The target is the MntA family adenylyltransferase antitoxin of a type VII toxin-antitoxin system from Clostridia. The site combines helices that expose hydrophobic side chains with a neighbouring strand and several charged residues.

Target sequence: YMMNNTEIIKVIHDIFTRDDIDACYIFGSFLTSRFTEQSDIDIAIVGNIELEDRLYIEGILEEKLNRSIDLVNIEELPKNIQLQIVSRNKKIIFKENENTDRYLYELDTWYKEDYPFWLKLQREMGYEVQ

Starting antibody Fv, heavy and light variable domains: VH: QVQLVQSGAEVKKPGASVKVSCKASGYFFVVFYIHWVRQAPGQGLEWMGYILPQDGDTKYNEKFKGKATMTSDTSASTAYMELSSLRSDDTAVYYCARLPSPFEYEKAYWGQGTTVTVSS VL: DIVMTQSPSTLSASVGDRVTITCKASQSIKSYLAWYQQKPGKAPKLLISDASTLQSGVPSRFSGSGSGTEFTLTISSLQPDDFATYFCQQEGSDPRTFGQGTKLEIK

Modelled complex:
């Protein structure tokens, strides 16, 4: 029996429905045509959980989903990747509270102050950027 | 505090165009979808479509393709909806909104509405 | 398109009454249903999401139930502030669609 994408989302939602997680996003190949049974599931969170707890959750999810899980704190990713993650569909959890307000405010500040410069550098190096 | 403030009421003649604005404040504008919903006099609500300001991704209800054009100006934190070739049955209140999706704990935020009246 | 059908279209009731409004979907929308309240000249206000989740600041006399194709909004003891029009909305499929509305009037 293979889990479909809706069942995968529900497992992740149930695991991350907890007080110390304020937002949860799935990113990477999930919901794209490149997603296969062998694909990793990449999960980014806004929250206050320690590395040991993240590794424990990865293990539980790997057992339940029978595939590799990469769970990261979203703030550890490059800002341009953070922007892509939060603007795309698939907020699995998103609580409007002080933590998500602060996080999105800080990312908004980067978007207004730094992103235009980052875009210019990418284009000067010949990369196409969205 | 999240706010969506729309442009004022418009009275137009058939065949004209109108562009309604929706200025957002209090949140990171470009990473949330802006939906447009209309309400004809004495009628229910109709979903018209959405735009994601970050990249301009749009989806239209088929009923309004060719009638409505949704755009945004990220530097002004403002979404726009233009209605073309107006007819009397385009008379309605038009709302912009930030609406939640399933499993999300987002609140819904609505603009105050813009009345567009089309009369000869 | 998923058609949402509300009943009744108009409901007359008195303060203190218990009222129930029903919304039926033309196909399963699982639990992806929202309830809105709208007063004349105002934007809709979200009361309930995901069929039964009460929004913050909404009085506990409001409740929602249902799944699949049939859903109900219940107001356990009407207050004067509750006289308004109520809409259901499905969020399970695009285009998102609304019920035609139920006007709750003072008897």
């Amino acid at each position: 029996y293979m889990m479909n994408n809706t069942e995968i989302i529900k497992v992740i939602h149930d695991i991350f429905t907890r007080d110390d997680i304020d937002a949860c996003y799935i990113f990477g190949s999930f919901l794209t045509s490149r997603f296969t049974e062998q694909s990793d599931i990449d999960i980014a969170i806004v929250g206050n959980i320690e590395l040991e707890d993240r590794l424990y959750i990865e293990g539980i999810l790997e057992e339940k989903l029978n595939r590799s899980i990469d769970l990261v704190n979203i703030e550890e990713l490059p800002k341009n990747i953070q922007l892509q993650i939060v603007s795309r569909n698939k907020k699995i959890i998103f609580k409007e509270n002080e933590n998500t307000d602060r996080y999105l405010y800080e990312l908004d500040t980067w978007y207004k102050e730094d992103y235009p410069f980052w875009l210019k550098l990418q284009r000067e190096m010949g990369y196409e950027v969205q | 505090q999240v706010q969506l403030v729309q442009s004022g009421a418009e009275v137009k003649k058939p065949g004209a165009s109108v562009k309604v604005s929706c200025k957002a404040s209090g949140y990171f504008f470009v990473v949330f979808y802006i939906h447009w919903v209309r309400q004809a006099p004495g009628q229910g609500l109709e979903w018209m479509g959405y735009i994601l300001p970050q990249d301009g991704d749009t989806k239209y209800n088929e009923k309004f393709k060719g009638k409505a054009t949704m755009t945004s100006d990220t530097s002004a934190s403002t979404a726009y909806m233009e209605l073309s070739s107006l007819r009397s049955d385009d008379t309605a209140v038009y709302y912009c909104a930030r609406l939640p999706s399933p499993f999300e704990y987002e609140k819904a935020y609505w603009g105050q509405g813009t009345t567009v009246t089309v009369s000869s | 398109d998923i058609v949402m059908t509300q009943s009744p279209s108009t409901l007359s009731a008195s303060v203190g009454d218990r009222v129930t409004i029903t919304c039926k979907a033309s196909q399963s929308i699982k639990s992806y249903l929202a309830w809105y309240q709208q007063k004349p000249g105002k934007a809709p206000k979200l009361l309930i999401s995901d069929a039964s989740t009460l929004q913050s600041g909404v009085p506990s006399r409001f409740s929602g139930s249902g799944s699949g194709t049939e859903f109900t909004l219940t107001i356990s003891s009407l207050q004067p502030d509750d006289f308004a029009t109520y809409f259901c909305q499905q969020e399970g499929s695009d285009p998102r669609t609304f019920g035609q509305g139920t006007k709750l009037e003072i008897k």

Numbering is sequential along each chain. Antibody residues are marked heavy or light, and all others belong to the target. Every structure and outcome here comes from computation, with nothing measured at the bench. Each candidate is made from and compared with the working design, the best so far.

## Candidate 1: heavy 54

What happens with phenylalanine in place of heavy Gln54, in CDR-H2?

Result: The candidate is predicted to bind much more tightly and becomes the working design. Glutamine lies against Leu83 and Ser87 and hydrogen-bonds to the serine. Phenylalanine gives up that bond, keeps both neighbours and also reaches Tyr111, while heavy Leu52 loses touch with Ser87. Covering this largely hydrophobic patch with a ring is probably worth more than the hydrogen bond.

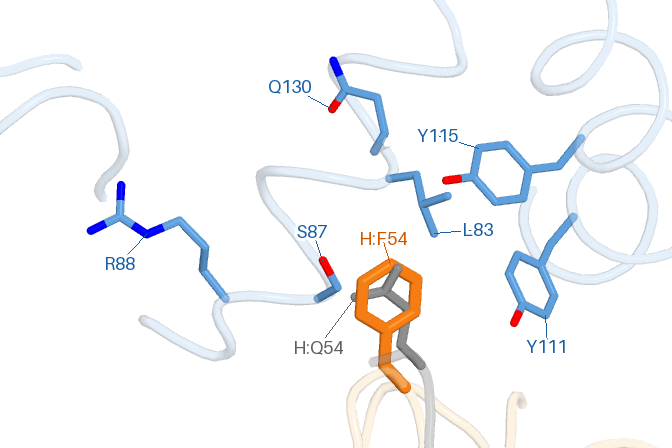
Phenylalanine (orange) in place of heavy Gln54 (gray), with target residues in blue, including Leu83, Ser87 and Tyr111. Here and below, any dashes link polar atoms that lie close in one sampled model; a bond that most other predictions lack is treated as absent in the text.

## Candidate 2: heavy 28 and 103

How does the design fare with methionine in place of heavy Phe28 and isoleucine in place of heavy Phe103?

Result: The pair is predicted to be tolerated, without gain, so the working design stands. Methionine retains the ring's contacts with Leu104, Leu107, Asp108 and Tyr111 but misses Leu83. Where heavy Phe103 rests on Ile9, isoleucine only grazes Ile9, His13 and Ile92. The salt bridge from heavy Glu104 to Lys91 also disappears. These lost contacts seem dispensable here.

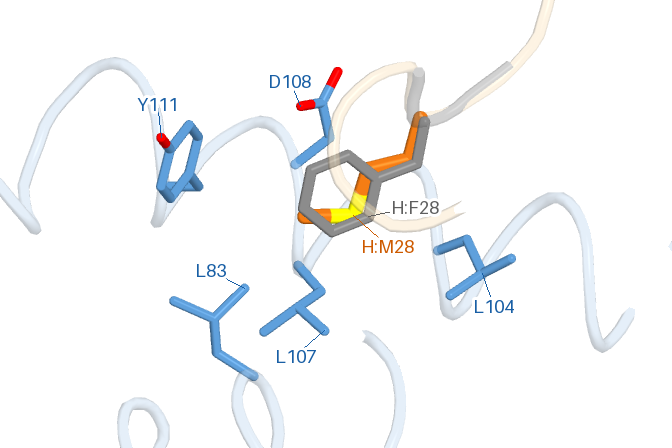
Methionine in place of heavy Phe28, beside target Leu83, Leu104, Leu107, Asp108 and Tyr111.

## Candidate 3: heavy 107

Does histidine in place of heavy Lys107, in CDR-H3, change the prediction?

Result: The predicted effect is neutral, and lysine stays. Both residues lie against Glu96 and hydrogen-bond to it through their backbone. Histidine adds a side-chain bond, and heavy Tyr105 gains a backbone bond to Glu96, yet the extra bonds bring no evident benefit.

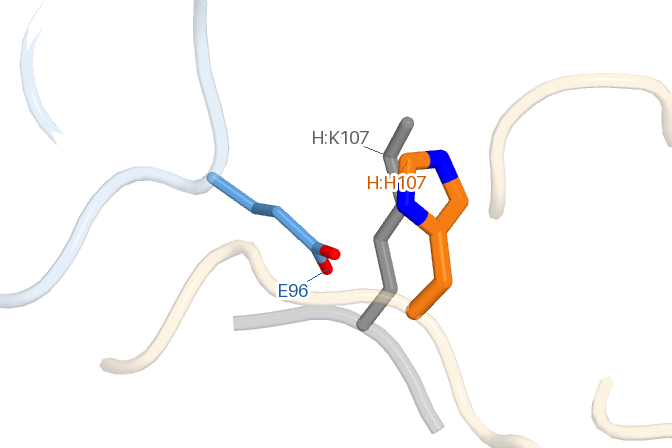
Histidine in place of heavy Lys107, next to target Glu96.

## Candidate 4: heavy 54 and 105

What follows from histidine in place of heavy Phe54 and methionine in place of heavy Tyr105?

Result: This candidate underperforms in silico and is set aside. Histidine keeps Ser87 but loses Leu83 and Tyr111. Methionine preserves the backbone bond to Phe94, while exchanging tyrosine's His13 hydrogen bond and Ile93 contact for contact with Lys95. The smaller, more polar histidine ring plausibly covers the helical patch less well, though either edit could be responsible.

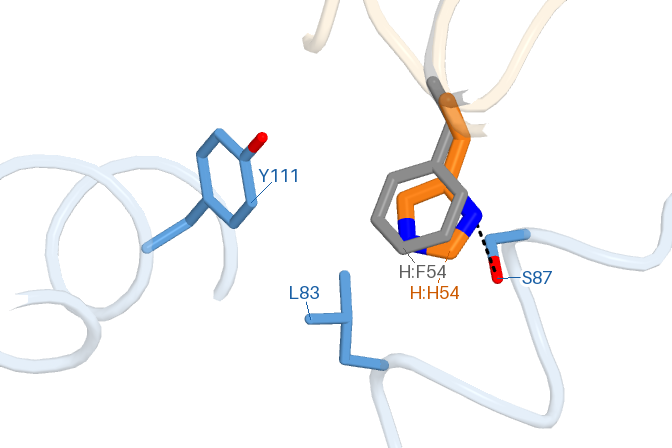
Histidine in place of heavy Phe54, with target Leu83, Ser87 and Tyr111.

## Candidate 5: heavy 107

What about tyrosine in place of heavy Lys107?

Result: Predicted binding is about the same, and the edit is not kept. The backbone bond and packing against Glu96 persist, although heavy Phe103 loses Ile9. Since lysine, histidine and tyrosine fare alike, the backbone may matter more here than the side chain's charge.

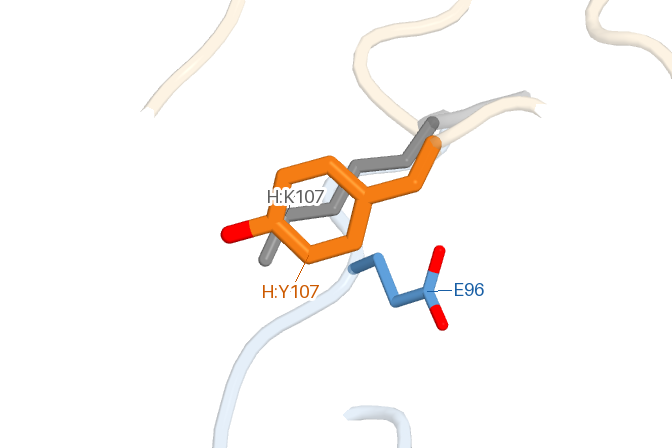
Tyrosine in place of heavy Lys107, alongside target Glu96.

## Candidate 6: heavy 103 and 104

What is the effect of tyrosine in place of heavy Phe103 and serine in place of heavy Glu104?

Result: The calculation favors the pair, and both edits enter the working design. The ring shifts its contact from Ile9 to His13, to which its backbone also hydrogen-bonds. Serine surrenders glutamate's packing and salt bridge with Lys91 but bonds backbone to backbone with Phe94. A small residue may let the loop settle against the target's strand, although neither edit is tested alone.

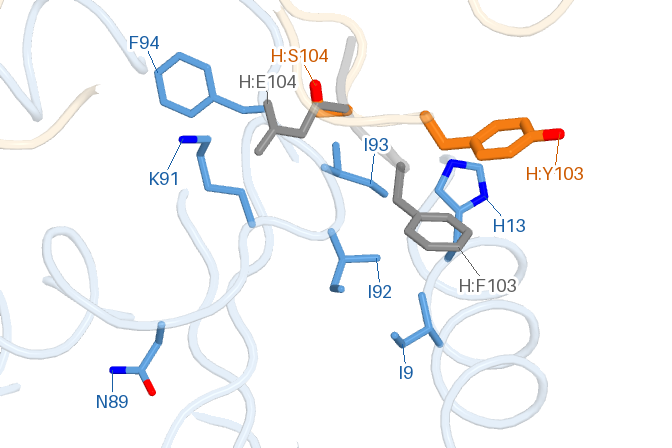
Tyrosine in place of heavy Phe103 and serine in place of heavy Glu104, near target Ile9, His13, Lys91 and Phe94.

## Candidate 7: heavy 105, light 30 and 31

How do glycine in place of heavy Tyr105, tyrosine in place of light Lys30 and aspartate in place of light Ser31 act together?

Result: Their predicted effect is positive, and all three are carried forward. Glycine gives up tyrosine's contacts with His13 and Ile93 and merely brushes Phe94. Light Tyr30 keeps lysine's contact with Thr6 and adds a hydrogen bond to Asn4. Light Asp31 forms a salt bridge with Lys10, whereas serine has no lasting partner.

Nearby, heavy Tyr103 gains packing against Ile9 and Lys10, and light Tyr32 hydrogen-bonds to Thr6. Fuller engagement of the target's first helix may explain the gain, but the credit belongs to the set.

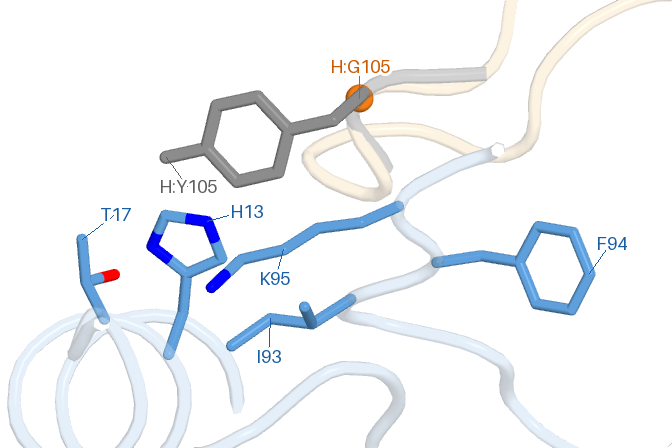
Glycine in place of heavy Tyr105, near target His13, Ile93 and Phe94.

## Candidate 8: light 30 and 32

What comes of phenylalanine in place of light Tyr30 and leucine in place of light Tyr32?

Result: The calculation shows no clear preference, so both tyrosines remain. Their hydrogen bonds to Asn4 and Thr6 vanish, with phenylalanine resting against both residues and leucine just skimming Thr6. New bonds from heavy Ser101 to Lys91 and from heavy Ser104 to Ile92 may compensate, or the lost bonds may contribute little.

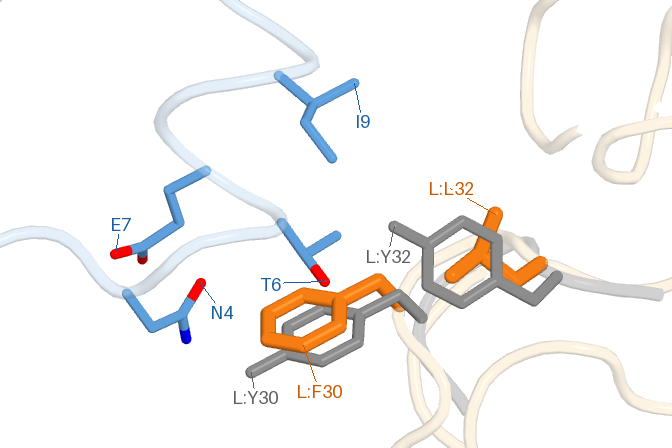
Phenylalanine in place of light Tyr30 and leucine in place of light Tyr32, with target Asn4, Thr6, Glu7 and Ile9.

## Candidate 9: heavy 105

Does serine in place of heavy Gly105 make a difference?

Result: The candidate is predicted to bind more weakly, and glycine stays. Both residues make only glancing contact with Phe94, so the contacts do not explain the loss. Possibly this loop benefits from backbone angles that glycine adopts more easily.

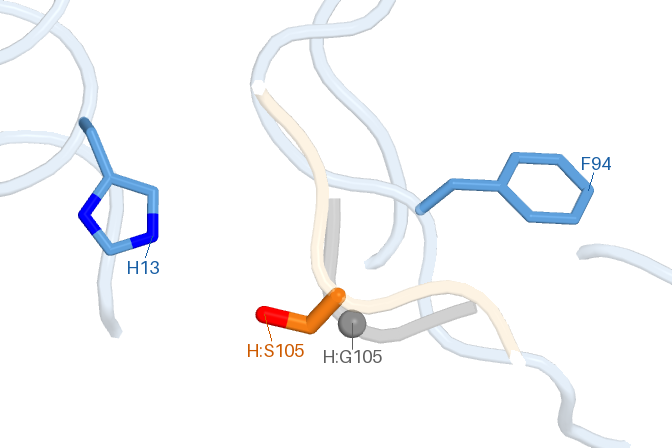
Serine in place of heavy Gly105, beside target His13 and Phe94.

## Candidate 10: heavy 27, 104 and 109

What happens with aspartate in place of heavy Tyr27, tyrosine in place of heavy Ser104 and phenylalanine in place of heavy Tyr109?

Result: The combination is predicted to be severely damaging and is dropped. The antibody cannot be placed reliably, leaving only the old contacts as clues. Heavy Tyr27 grazes Asp108, which might repel an aspartate. Heavy Ser104 sits against Ile93 and bonds to Phe94, where a ring might crowd the strand. Heavy Tyr109 hydrogen-bonds to Glu96, and phenylalanine lacks the necessary hydroxyl. Any of these could contribute.

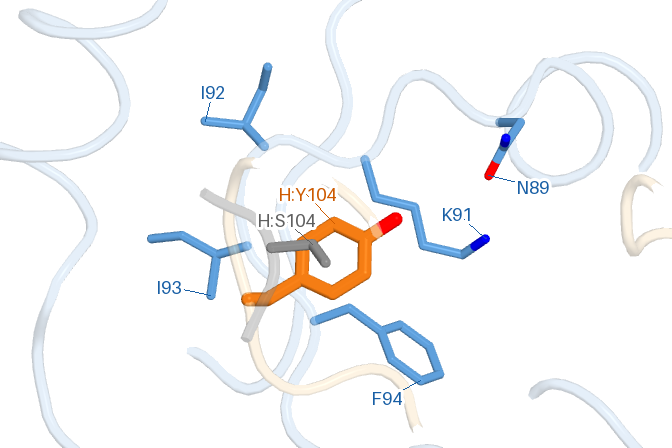
Tyrosine in place of heavy Ser104, with target Lys91, Ile92, Ile93 and Phe94.

## Candidate 11: heavy 55 and 103

How does the design respond to serine in place of heavy Asp55 and threonine in place of heavy Tyr103?

Result: It performs about equally in silico, leaving the working design unchanged. Serine loses the Arg88 salt bridge. Threonine sheds the ring's packing on Ile9, Lys10 and His13, but keeps the backbone bond to His13 and adds a bond to Ile92's backbone.

Elsewhere, heavy Ser101 and heavy Ser104 gain bonds to Lys91 and Ile92 respectively, light Tyr32 loses its Thr6 bond, and heavy Glu106 comes near the like-charged Glu96. Gains and losses may cancel.

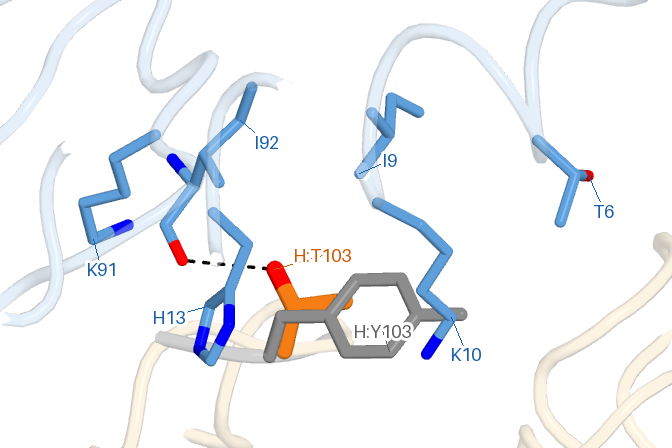
Threonine in place of heavy Tyr103, near target Ile9, Lys10, His13 and Ile92.

## Candidate 12: heavy 31, 103 and 104

What do glutamate in place of heavy Val31, isoleucine in place of heavy Tyr103 and histidine in place of heavy Ser104 produce?

Result: This set is strongly disfavored by the calculation and is not kept. No trustworthy bound arrangement emerges. In the working design, valine nestles against Val86 and Ser87, tyrosine covers the first helix, and serine lies along the strand. Burying a charge, removing the ring or crowding the strand could each be costly, and their effects cannot be separated.

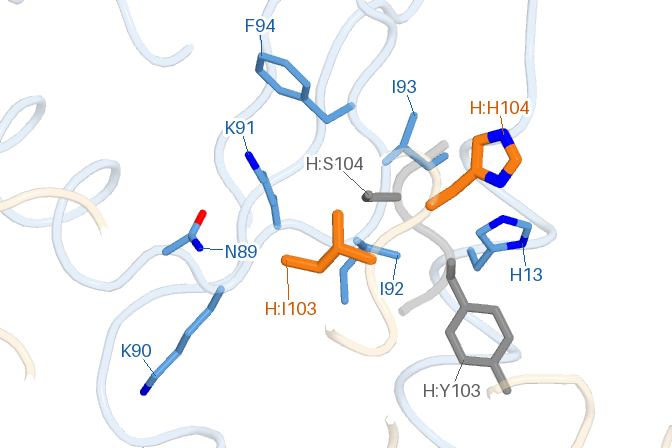
Isoleucine in place of heavy Tyr103 and histidine in place of heavy Ser104, with target His13, Lys91, Ile93 and Phe94.

## Candidate 13: light 30

What does aspartate in place of light Tyr30 do?

Result: The edit is predicted to be tolerated but offers no advantage, so tyrosine stays. Aspartate still lies against Thr6 and hydrogen-bonds to it instead of Asn4. Together with the earlier phenylalanine, this suggests a permissive position.

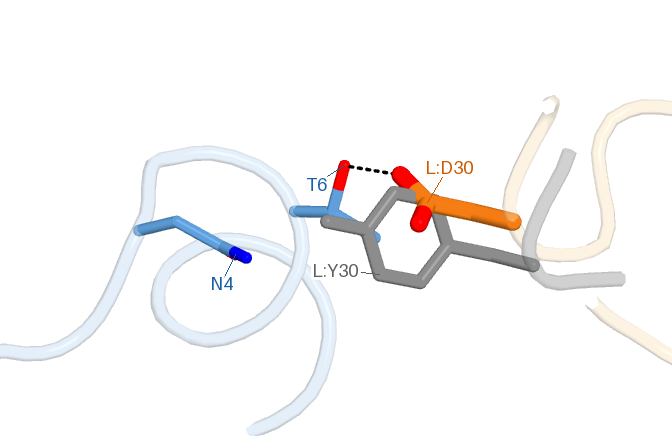
Aspartate in place of light Tyr30, next to target Asn4 and Thr6.

## Candidate 14: heavy 27 and 106

How do tryptophan in place of heavy Tyr27 and arginine in place of heavy Glu106 fare?

Result: The predicted effect is large and negative, and neither edit is adopted. The modelled complex is too uncertain to show new contacts. Heavy Glu106 ordinarily touches Lys91 and Phe94 and forms a salt bridge with the lysine, so arginine could turn attraction into repulsion. Heavy Tyr27 only brushes Asp108, but the bulkier tryptophan may also play a part.

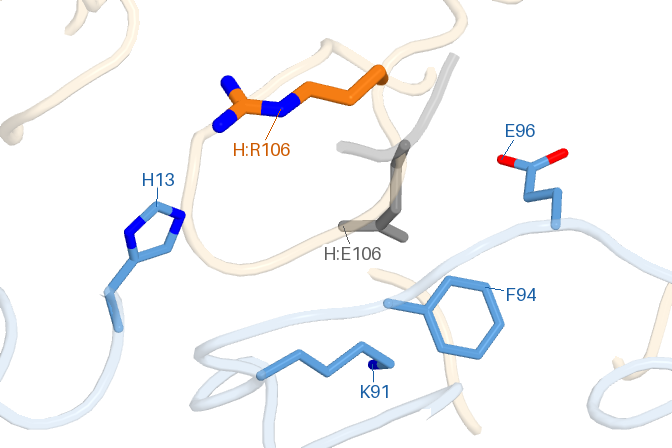
Arginine in place of heavy Glu106, with target His13, Lys91, Phe94 and Glu96.

## What the target wants

The best design overall is candidate 7, which is predicted to bind much more tightly than the start. It carries heavy Phe54, heavy Tyr103, heavy Ser104, heavy Gly105, light Tyr30 and light Asp31.

Final sequence: VH: QVQLVQSGAEVKKPGASVKVSCKASGYFFVVFYIHWVRQAPGQGLEWMGYILPFDGDTKYNEKFKGKATMTSDTSASTAYMELSSLRSDDTAVYYCARLPSPYSGEKAYWGQGTTVTVSS VL: DIVMTQSPSTLSASVGDRVTITCKASQSIYDYLAWYQQKPGKAPKLLISDASTLQSGVPSRFSGSGSGTEFTLTISSLQPDDFATYFCQQEGSDPRTFGQGTKLEIK

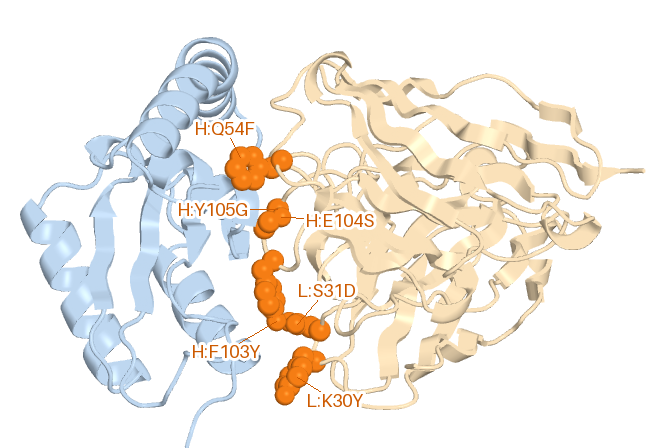
The whole final complex, with the target pale blue, the antibody pale orange and side chains that differ from the start as orange spheres.

The predictions favor hydrophobic cover for the patch around Leu83, Val86, Phe94, Leu104 and Tyr111, supplied by heavy Phe28, heavy Val30, heavy Val31, heavy Phe32 and heavy Phe54. The last has the clearest support, since its edit is tested alone.

Along the strand, they favor a CDR-H3 that bonds through its backbone, with small residues at heavy 104 and 105. Around it, heavy Glu106 meets Lys91, while heavy Arg98 and heavy Tyr109 meet Glu96. At the first helix, the favored design sets heavy Tyr103 against the surface and light Asp31 opposite Lys10. Heavy 107 and light 30 accept varied side chains, and heavy 28, 55 and 103 and light 32 show latitude in the combinations tried.

The predictions argue against serine at heavy 105. With less certainty, because these edits come in groups, they also argue against histidine at heavy 54, bulk at heavy 104, a negative charge at heavy 31, charge reversal at heavy 106, replacing heavy Tyr27 and removing the hydroxyl of heavy Tyr109.